# Side-chain changes in an antibody against an Elizabethkingia regulator

The starting design is an antibody Fv, with heavy (HC) and light (LC) variable domains, that sits against the strands and adjoining loops of a winged helix-turn-helix transcriptional regulator from Elizabethkingia. All structures and binding outcomes here are computed, not measured in the lab.

The target, possibly one domain of the full protein: MRTTSIIANKAINKESIYDRIIKGLTKIKKGSFRDIAEASGLSEQQVWKRLSELERMGMIEYTDEIRICKISGRSVGVWRLL

The starting design: VH: QVQLTESGPGLVAPSQSLSITCTVSGFSLTRYQVHWVRQPPGKGLEWLVVIVSNGDTAYNSALKSRLSISKDNSKSQVFLKMNSLQTDDTAMYYCARLQSINYWGQGTTLTVSS VL: DIELTQSPATLSVTPGDSVSLSCRASQSVYNFLHWYQQKSHESPRLLIKYADSLVSGIPSRFSGSGSGTDFTLSINSVETEDFGMYFCQQAFMFPFTFGGGTKLEIK

Computed backbone of the complex, before any changes:
């Protein structure tokens, strides 16, 4: 994992969340942030912003598929491991 | 190699229904979403509807009562229907695959006139 | 529904000028804001995705900035092929919505 990015309290928290997201995606192969949250045992809020960060790190990719969140009406993307 | 092509009636009388077909190639409707967007002559773009891969849909709020969308995955076709046409429904109608990568059809013109 | 307000409605400029186009959202769309160019008799062309990411093949004189509710498209040293309509579009929440457009025209 990135050593220099874990010094701050927020960076340490992100690293733990990143590992759980990767494990969740390994199980489900691909999913929206909601699917990932369920598979990872995280809240949707804990997952949502982390996906673009993991993409920038080269760990996951946006598949360019979308889903409709029926509760909120949001357009939600589908992600997979790289 | 991704292509979307609209096919529609061109001219329709007021109060009748519109049916437009979008035929896609180079991707599967079991994986990707298709949107419809229209543009009246000399005016801006208006998003109409999407059908996503699992068949869920979302509609333009003002037009929801008159619009429907469906698809046939095996024929690679998406169908737009609009009821109760009026002259202000005259527009270019596009089908498109929109997100971080965009593909647009050439559009098909619908004229609603007596 | 999320309303996008573009300003100005028209920009008249001489080639070589630098310009900025504004798009304001009625509520936060985070970075789910895209910019399109449309020339006469053509389909829209995506220029900037996710507020600030230049699409492959688009000239580097185009750039985007902003997040939340306030977004800007900038064109550094306008060229003659840049004249036409520019639209912003939010992809945060359905229904998707477009702004009303800014016409970039020769002075």
């Amino acid at each position: 994992m990135r050593t220099t990015s874990i010094i701050a309290n927020k960076a340490i928290n992100k690293e733990s969340i990143y590992d759980r997201i990767i494990k969740g995606l390994t199980k489900i192969k691909k999913g929206s942030f909601r699917d990932i949250a369920e598979a990872s045992g995280l809240s949707e809020q804990q997952v949502w912003k982390r996906l673009s960060e993991l993409e920038r790190m080269g760990m996951i990719e946006y598949t360019d598929e979308i889903r409709i969140c029926k509760i909120s009406g949001r357009s939600v993307g589908v992600w997979r491991l790289l | 190699q991704v292509q979307l092509t609209e096919s529609g009636p061109g001219l329709v009388a007021p109060s009748q229904s519109l049916s437009i077909t979008c035929t896609v190639s180079g991707f599967s409707l079991t994986r990707y979403q298709v949107h419809w967007v229209r543009q009246p002559p000399g005016k801006g773009l208006e998003w109409l509807v999407v059908i996503v891969s699992n068949g869920d849909t979302a509609y333009n709020s003002a037009l929801k009562s008159r619009l429907s969308i469906s698809k046939d995955n095996s024929k690679s076709q998406v169908f737009l229907k609009m009821n109760s046409l009026q002259t202000d429904d005259t527009a270019m109608y596009y089908c498109a695959r929109l997100q971080s990568i965009n593909y647009w059809g050439q559009g098909t013109t619908l004229t609603v006139s007596s | 529904d999320i309303e996008l307000t573009q300003s100005p409605a028209t920009l008249s400029v001489t080639p070589g000028d630098s310009v900025s186009l504004s798009c304001r959202a009625s509520q936060s769309v985070y970075n789910f804001l895209h910019w399109y160019q449309q020339k006469s008799h053509e389909s829209p062309r995506l220029l900037i995705k996710y507020a600030d990411s230049l699409v492959s093949g688009i000239p580097s004189r185009f750039s985007g900035s902003g997040s939340g509710t306030d977004f800007t498209l900038s064109i550094n040293s306008v060229e003659t092929e840049d004249f036409g309509m520019y639209f912003c579009q939010q992809a945060f929440m359905f229904p998707f919505t477009f702004g009303g457009g800014t016409k970039l025209e020769i002075k």

Numbering is sequential along each chain, not an antibody scheme. HC CDR1 and CDR3 meet the target's acidic Asp64 and Glu65, while HC Val52 rests on its Ile66 and Ile68. LC CDR3 lies along target Gly73, Arg74 and Ser75. Each variant is compared with the reference, the best design up to that point.

## HC Arg31 to Ser

Changing HC Arg31 to Ser is predicted to be favorable. This CDR1 arginine forms a salt bridge with target Glu65, whereas serine only grazes Glu65 and Lys30. HC Ser53 now hydrogen bonds to Glu65 and packs against it, though HC Gln99 loses its hydrogen bond to target Tyr62. Removing the long side chain may let CDR2 settle closer. The variant becomes the reference.

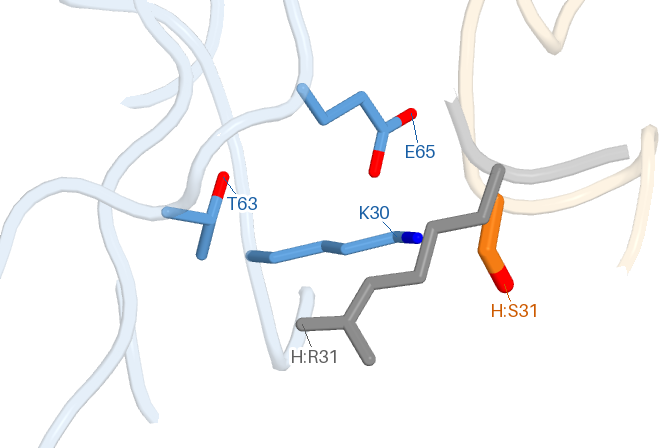
HC Arg31 to Ser near target Lys30, Thr63 and Glu65, with the old side chain gray, the new one orange and target residues blue. Dashes in these pictures mark polar contacts in a single prediction; a bond that most other predictions lack is treated as absent in the text.

## HC Tyr32 to Asn

With HC Tyr32 to Asn, the modelled complex seems more tightly bound. The CDR1 ring lies against target Asp64, while asparagine just brushes Glu65. HC Ser53 loses its packing on Glu65, but HC Arg97 gains a salt bridge to Asp64 and HC Ile101 packs there too. The ring probably keeps the carboxylate from a better partner. Asn32 is carried forward.

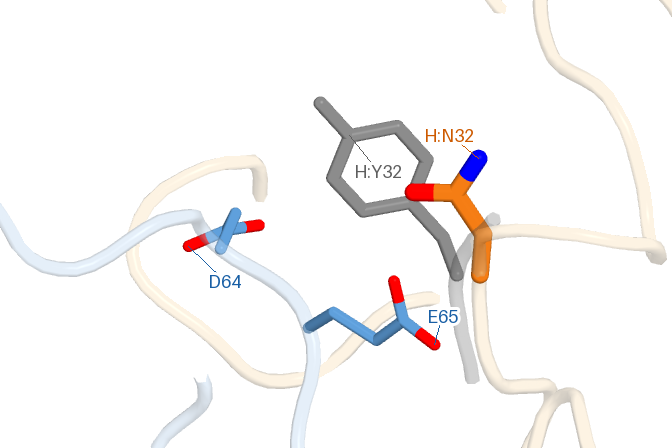
HC Tyr32 to Asn beside target Asp64 and Glu65.

## HC Ser53 to Glu

According to the prediction, HC Ser53 to Glu makes the binder much worse at holding the target. The CDR2 serine hydrogen bonds to target Glu65 and Arg67; with glutamate, no reliable pose emerges. A small hydroxyl can serve partners of either charge, whereas a longer acid probably crowds the site and repels Glu65.

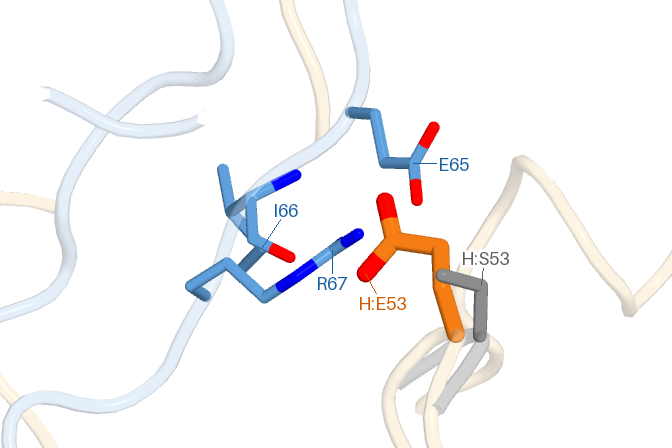
HC Ser53 to Glu, overlaid on the reference pose, with target Glu65, Ile66 and Arg67.

## HC Gln33 to Tyr

In the model, HC Gln33 to Tyr appears to compromise binding severely. This CDR1 glutamine hydrogen bonds to the backbone of target Asp64 and Ile66 and packs against Glu65 and Ile66. The variant cannot be placed with confidence. An amide both donates and accepts hydrogen bonds, a fit that a bulky, rigid ring is unlikely to reproduce.

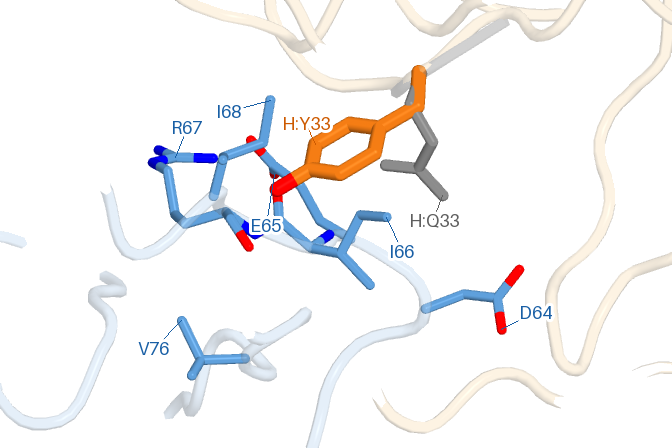
HC Gln33 to Tyr, overlaid on the reference pose, with target Asp64 through Ile68 and Val76.

## HC Asp56 to Ser

As a result of HC Asp56 to Ser, predicted affinity drops sharply. The CDR2 aspartate makes a salt bridge with Lys70 in a target loop, and the serine variant finds no dependable binding position. Serine is shorter and neutral, so the lost charge pair is the likely cause.

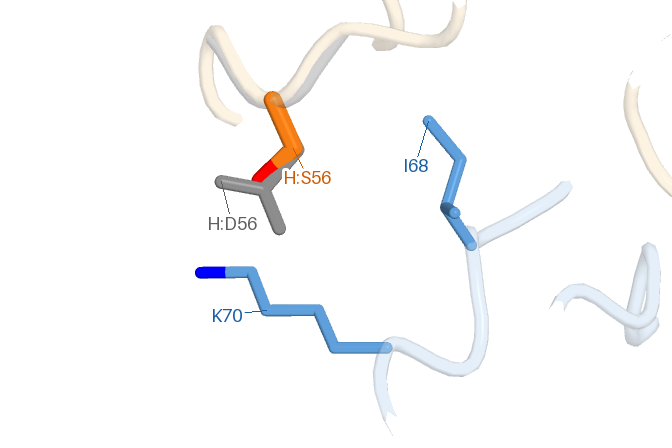
HC Asp56 to Ser, overlaid on the reference pose, with target Ile68 and Lys70.

## LC Phe94 to Asp

For this target, LC Phe94 to Asp is computed to be strongly unfavorable. The CDR3 phenylalanine packs against target Ile68, Arg74 and Ser75, and its backbone hydrogen bonds to that of Gly73. With aspartate, the pose is uncertain. Despite the nearby arginine, this spot seems to need a broad nonpolar surface more than a negative charge.

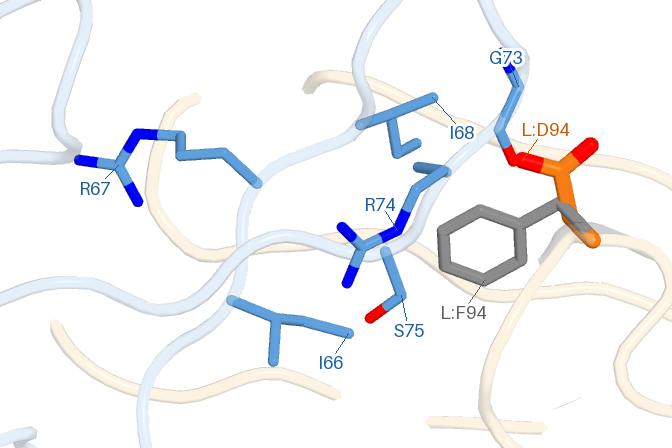
LC Phe94 to Asp, overlaid on the reference pose, with target Ile66 through Ile68 and Gly73 through Ser75.

## HC Asn54 to Lys

With HC Asn54 to Lys, the predicted complex seems far more loosely bound. The CDR2 asparagine makes only glancing contact with target Arg67, yet the lysine variant has no trustworthy pose. Little direct contact is at stake, so repulsion from Arg67 or a disturbed loop shape may be responsible.

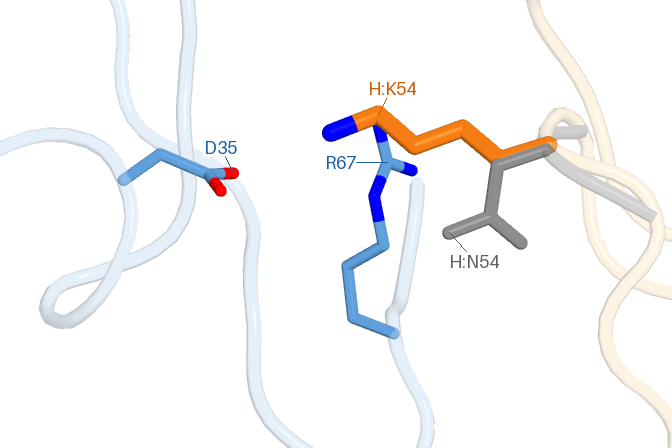
HC Asn54 to Lys, overlaid on the reference pose, with target Asp35 and Arg67.

## LC Met93 to Gln

The prediction is that LC Met93 to Gln leaves the binder much worse at holding the target. Both side chains pack against target Arg74 from CDR3, and LC Tyr30 gains contact with target Trp48. These contacts don't explain the drop, though the more polar glutamine may be a poorer match for the arginine's hydrocarbon stem.

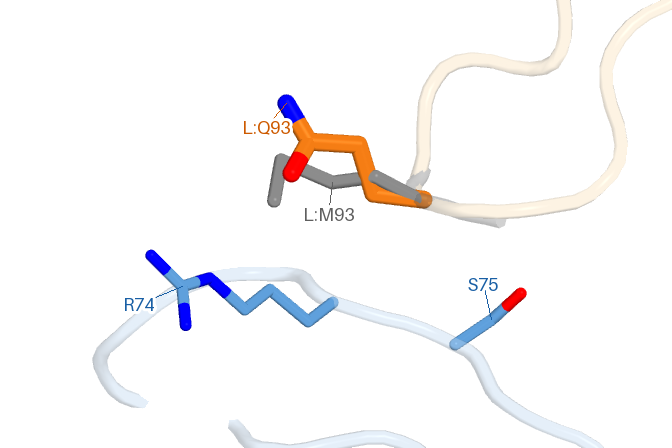
LC Met93 to Gln near target Arg74 and Ser75, with the reference binder overlaid on the variant's pose.

## LC Phe32 to Met

LC Phe32 to Met appears to boost predicted binding. The CDR1 phenylalanine only skims target Arg74, and methionine makes no consistent contact with the target. Nothing new at the interface accounts for the gain; a flexible side chain might let neighboring residues sit more comfortably. Met32 joins the reference.

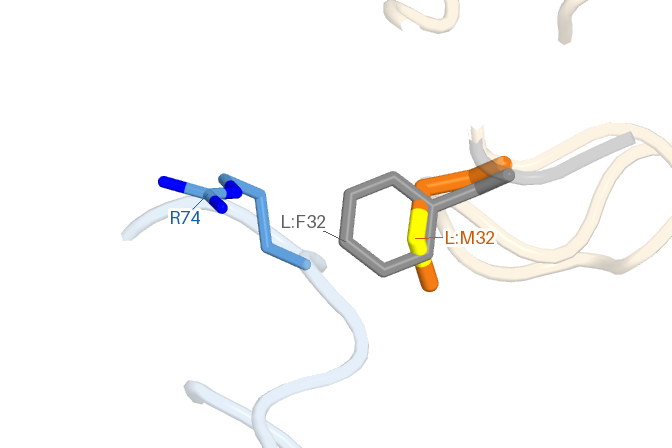
LC Phe32 to Met beside target Arg74.

## HC Ser31 to His

After HC Ser31 to His, computed affinity holds about steady. Where serine lightly touches target Lys30 and Glu65, histidine hydrogen bonds to Lys30. A bond to a flexible lysine may be worth little when water can do the same job. The reference keeps serine.

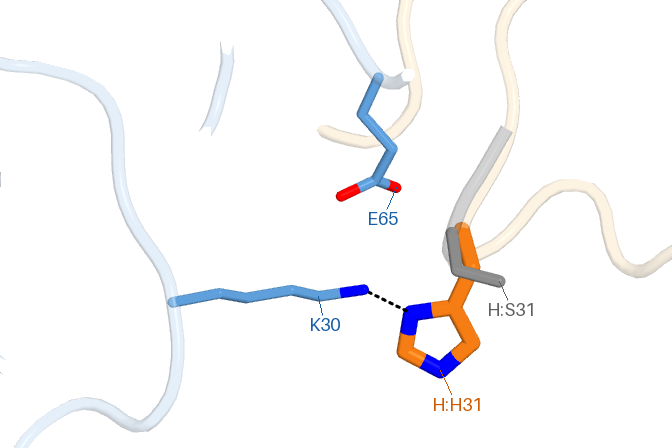
HC Ser31 to His with target Lys30 and Glu65.

## HC Gln33 to Asp

HC Gln33 to Asp comes out as unfavorable in the prediction. Aspartate keeps the hydrogen bond to the backbone of target Ile66, but loses the one to Asp64 along with glutamine's packing. HC Arg97 also loses its salt bridge and backbone hydrogen bond to Asp64, while HC Asn54 gains packing on target Arg67. Like tyrosine, aspartate seems unable to stand in for the amide, and it brings negative charge to an acidic patch.

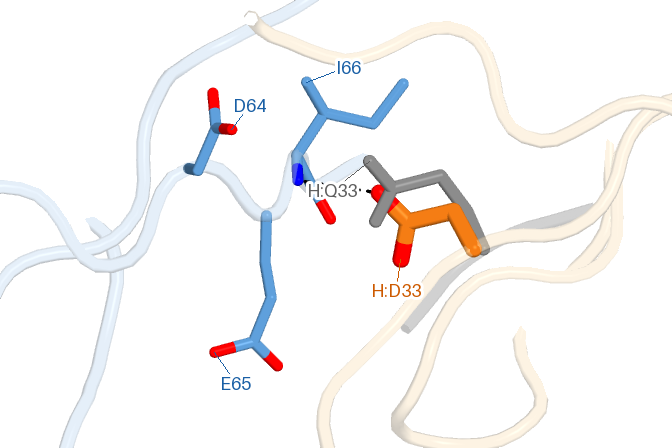
HC Gln33 to Asp with target Asp64, Glu65 and Ile66.

## HC Val52 to Thr

With HC Val52 to Thr, the complex is expected to be much more loosely bound. The CDR2 valine nestles against target Ile66 and Ile68, and threonine yields no convincing pose. The side chains are nearly the same shape, which points to the cost of burying a hydroxyl against hydrocarbon.

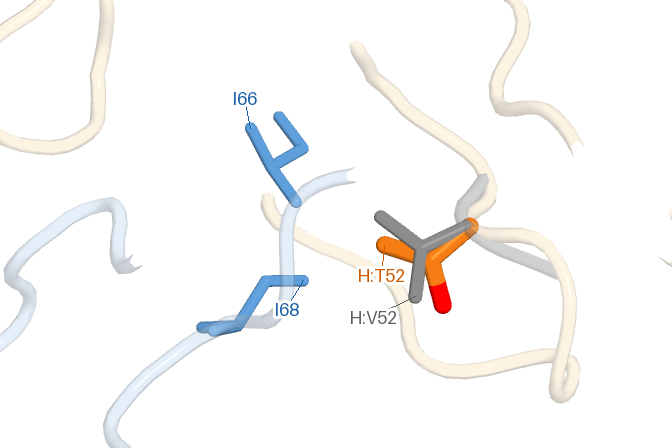
HC Val52 to Thr, overlaid on the reference pose, with target Ile66 and Ile68.

## LC Tyr30 to Arg

By the prediction, LC Tyr30 to Arg makes the binder about as good as before at holding the target. The CDR1 tyrosine has no lasting target contact. Arginine puts a positive charge near target Arg74, while LC Phe92 gains a backbone hydrogen bond to that residue. The effects may cancel, and the reference keeps tyrosine.

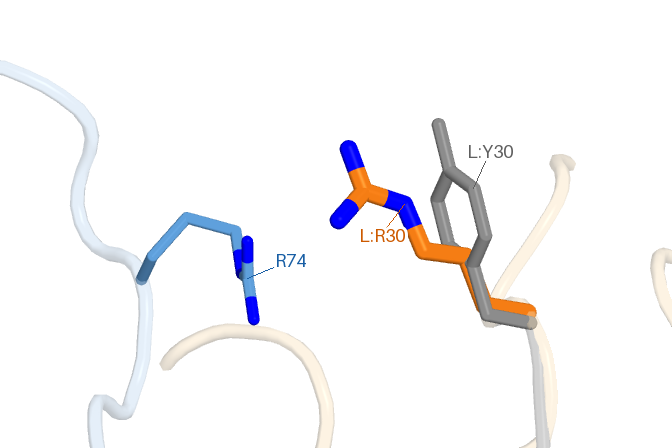
LC Tyr30 to Arg near target Arg74.

## HC Leu98 to Gly

HC Leu98 to Gly appears to compromise modelled binding. The CDR3 leucine makes no regular contact with the target, and glycine merely grazes target Asp64. However, HC Arg97, Ser100 and Ile101 all lose backbone-mediated hydrogen bonds with Asp64. Leucine probably supports the loop's shape, which flexible glycine fails to maintain.

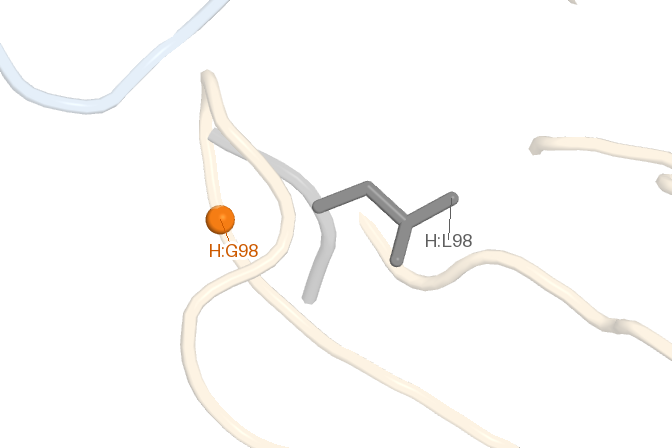
HC Leu98 to Gly, with no target residue close enough to be drawn.

## HC Val52 to Asp

As a result of HC Val52 to Asp, expected affinity falls steeply. Packing on target Ile66 and Ile68 gives way to a hydrogen bond with the Ile68 backbone. New contacts form, including HC Val50 against Ile68 and LC Ala91 with target Ser75, but HC Gln33 and Arg97 lose their hydrogen bonds to the target's Asp64 backbone. As with threonine, a polar group seems ill suited to the isoleucines.

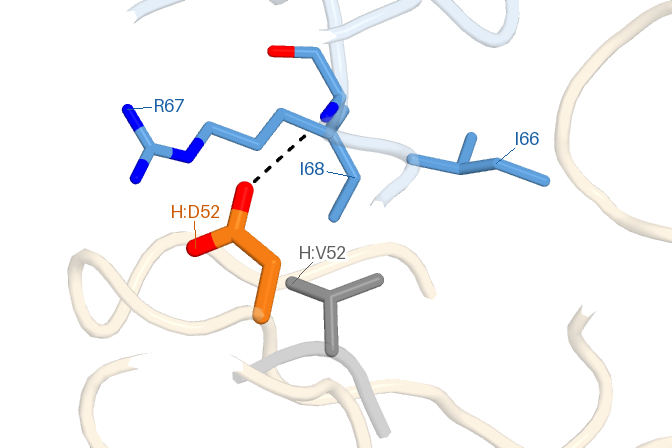
HC Val52 to Asp with target Ile66, Arg67 and Ile68.

## HC Gln99 to Ser

The predicted effect of HC Gln99 to Ser is unfavorable. The CDR3 glutamine packs against target Ile66, whereas serine hydrogen bonds to and packs against Asp64. HC Arg97 loses its hydrogen bond to the Asp64 backbone. The new polar contact apparently doesn't make up for the shorter reach.

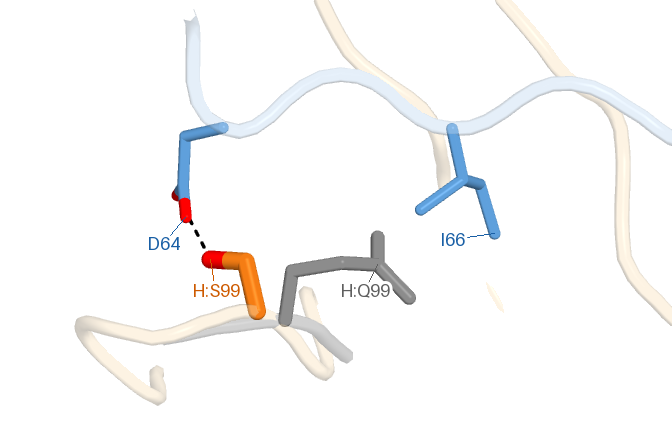
HC Gln99 to Ser with target Asp64 and Ile66.

## HC Gln99 to Asp

With HC Gln99 to Asp, the computed complex seems more loosely bound. Aspartate also gives up the packing on target Ile66 and only brushes Asp64. HC Arg97 loses its salt bridge and backbone hydrogen bond to Asp64, and HC Ser100 loses its backbone bond there. Short side chains seem unable to reach Ile66, and this one may also repel Asp64.

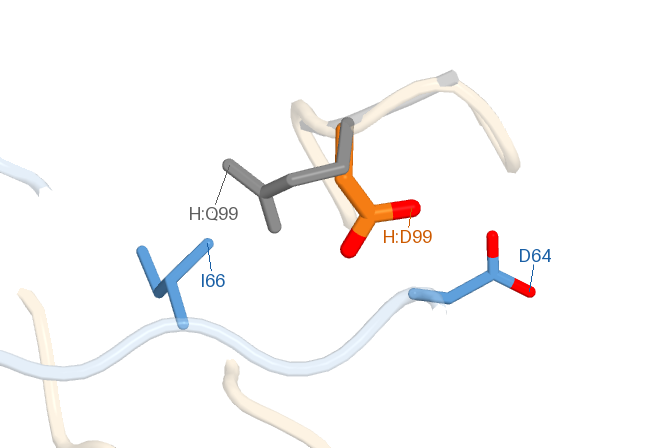
HC Gln99 to Asp with target Asp64 and Ile66.

## HC Asn32 to Tyr

According to the prediction, HC Asn32 to Tyr makes the binder worse at holding the target. Asparagine's light touch on target Glu65 is replaced by ring packing on Asp64, where HC Gln99 now packs too. HC Arg97 loses its salt bridge and backbone hydrogen bond to Asp64, and HC Ala58 leaves target Ile68. This reversal supports the idea that tyrosine obstructs Arg97.

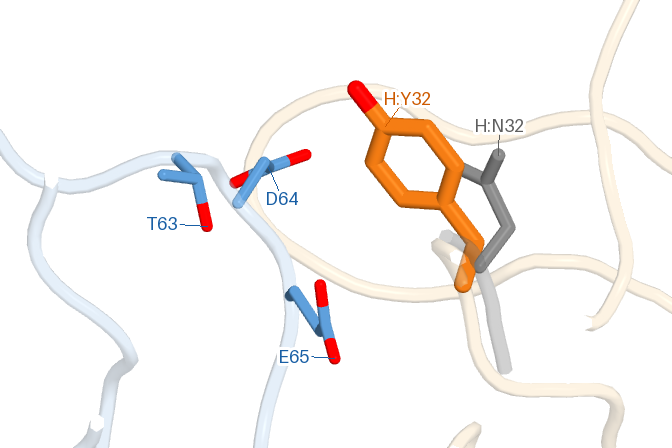
HC Asn32 to Tyr with target Thr63, Asp64 and Glu65.

## What the predictions favor

The best design combines HC Arg31 to Ser, HC Tyr32 to Asn and LC Phe32 to Met. Its predicted binding is far better than the start's, with moderate confidence in the modelled interface.

Its sequence: VH: QVQLTESGPGLVAPSQSLSITCTVSGFSLTSNQVHWVRQPPGKGLEWLVVIVSNGDTAYNSALKSRLSISKDNSKSQVFLKMNSLQTDDTAMYYCARLQSINYWGQGTTLTVSS VL: DIELTQSPATLSVTPGDSVSLSCRASQSVYNMLHWYQQKSHESPRLLIKYADSLVSGIPSRFSGSGSGTDFTLSINSVETEDFGMYFCQQAFMFPFTFGGGTKLEIK

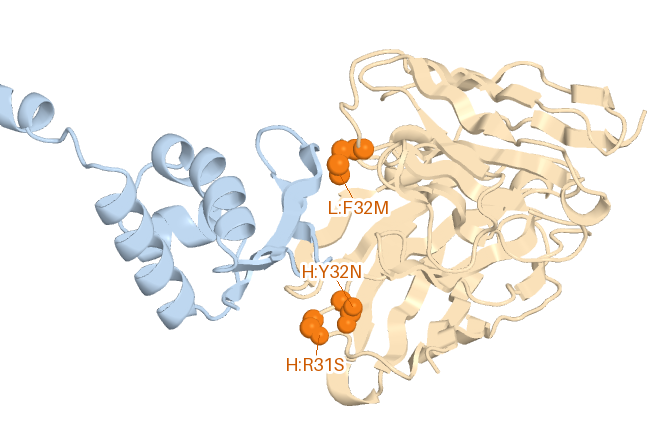
The final complex, with the target pale blue, the binder pale orange and side chains that differ from the start as orange spheres.

The predictions favor nonpolar side chains over the target's strands: HC Val52 on Ile66 and Ile68, LC Phe94 on Ile68, Arg74 and Ser75, and LC Met93 on Arg74. LC Phe92 and Phe96 add packing, though neither is varied here. Glutamine suits HC 33, where it bonds to the target backbone, and HC 99, where it reaches target Ile66.

Among the charged contacts, they favor HC Asp56 opposite target Lys70, a small hydroxyl at HC 53 between target Glu65 and Arg67, and HC Arg97 paired with target Asp64. That pairing goes with a compact residue at HC 32, while HC Leu98 seems to brace the surrounding loop. HC 31 accepts serine or histidine, and methionine is preferred to phenylalanine at LC 32.

The models argue against polar replacements on the isoleucine patch, added acids near target Asp64 and Glu65, lysine at HC 54, tyrosine at HC 32 or 33, and glycine at HC 98.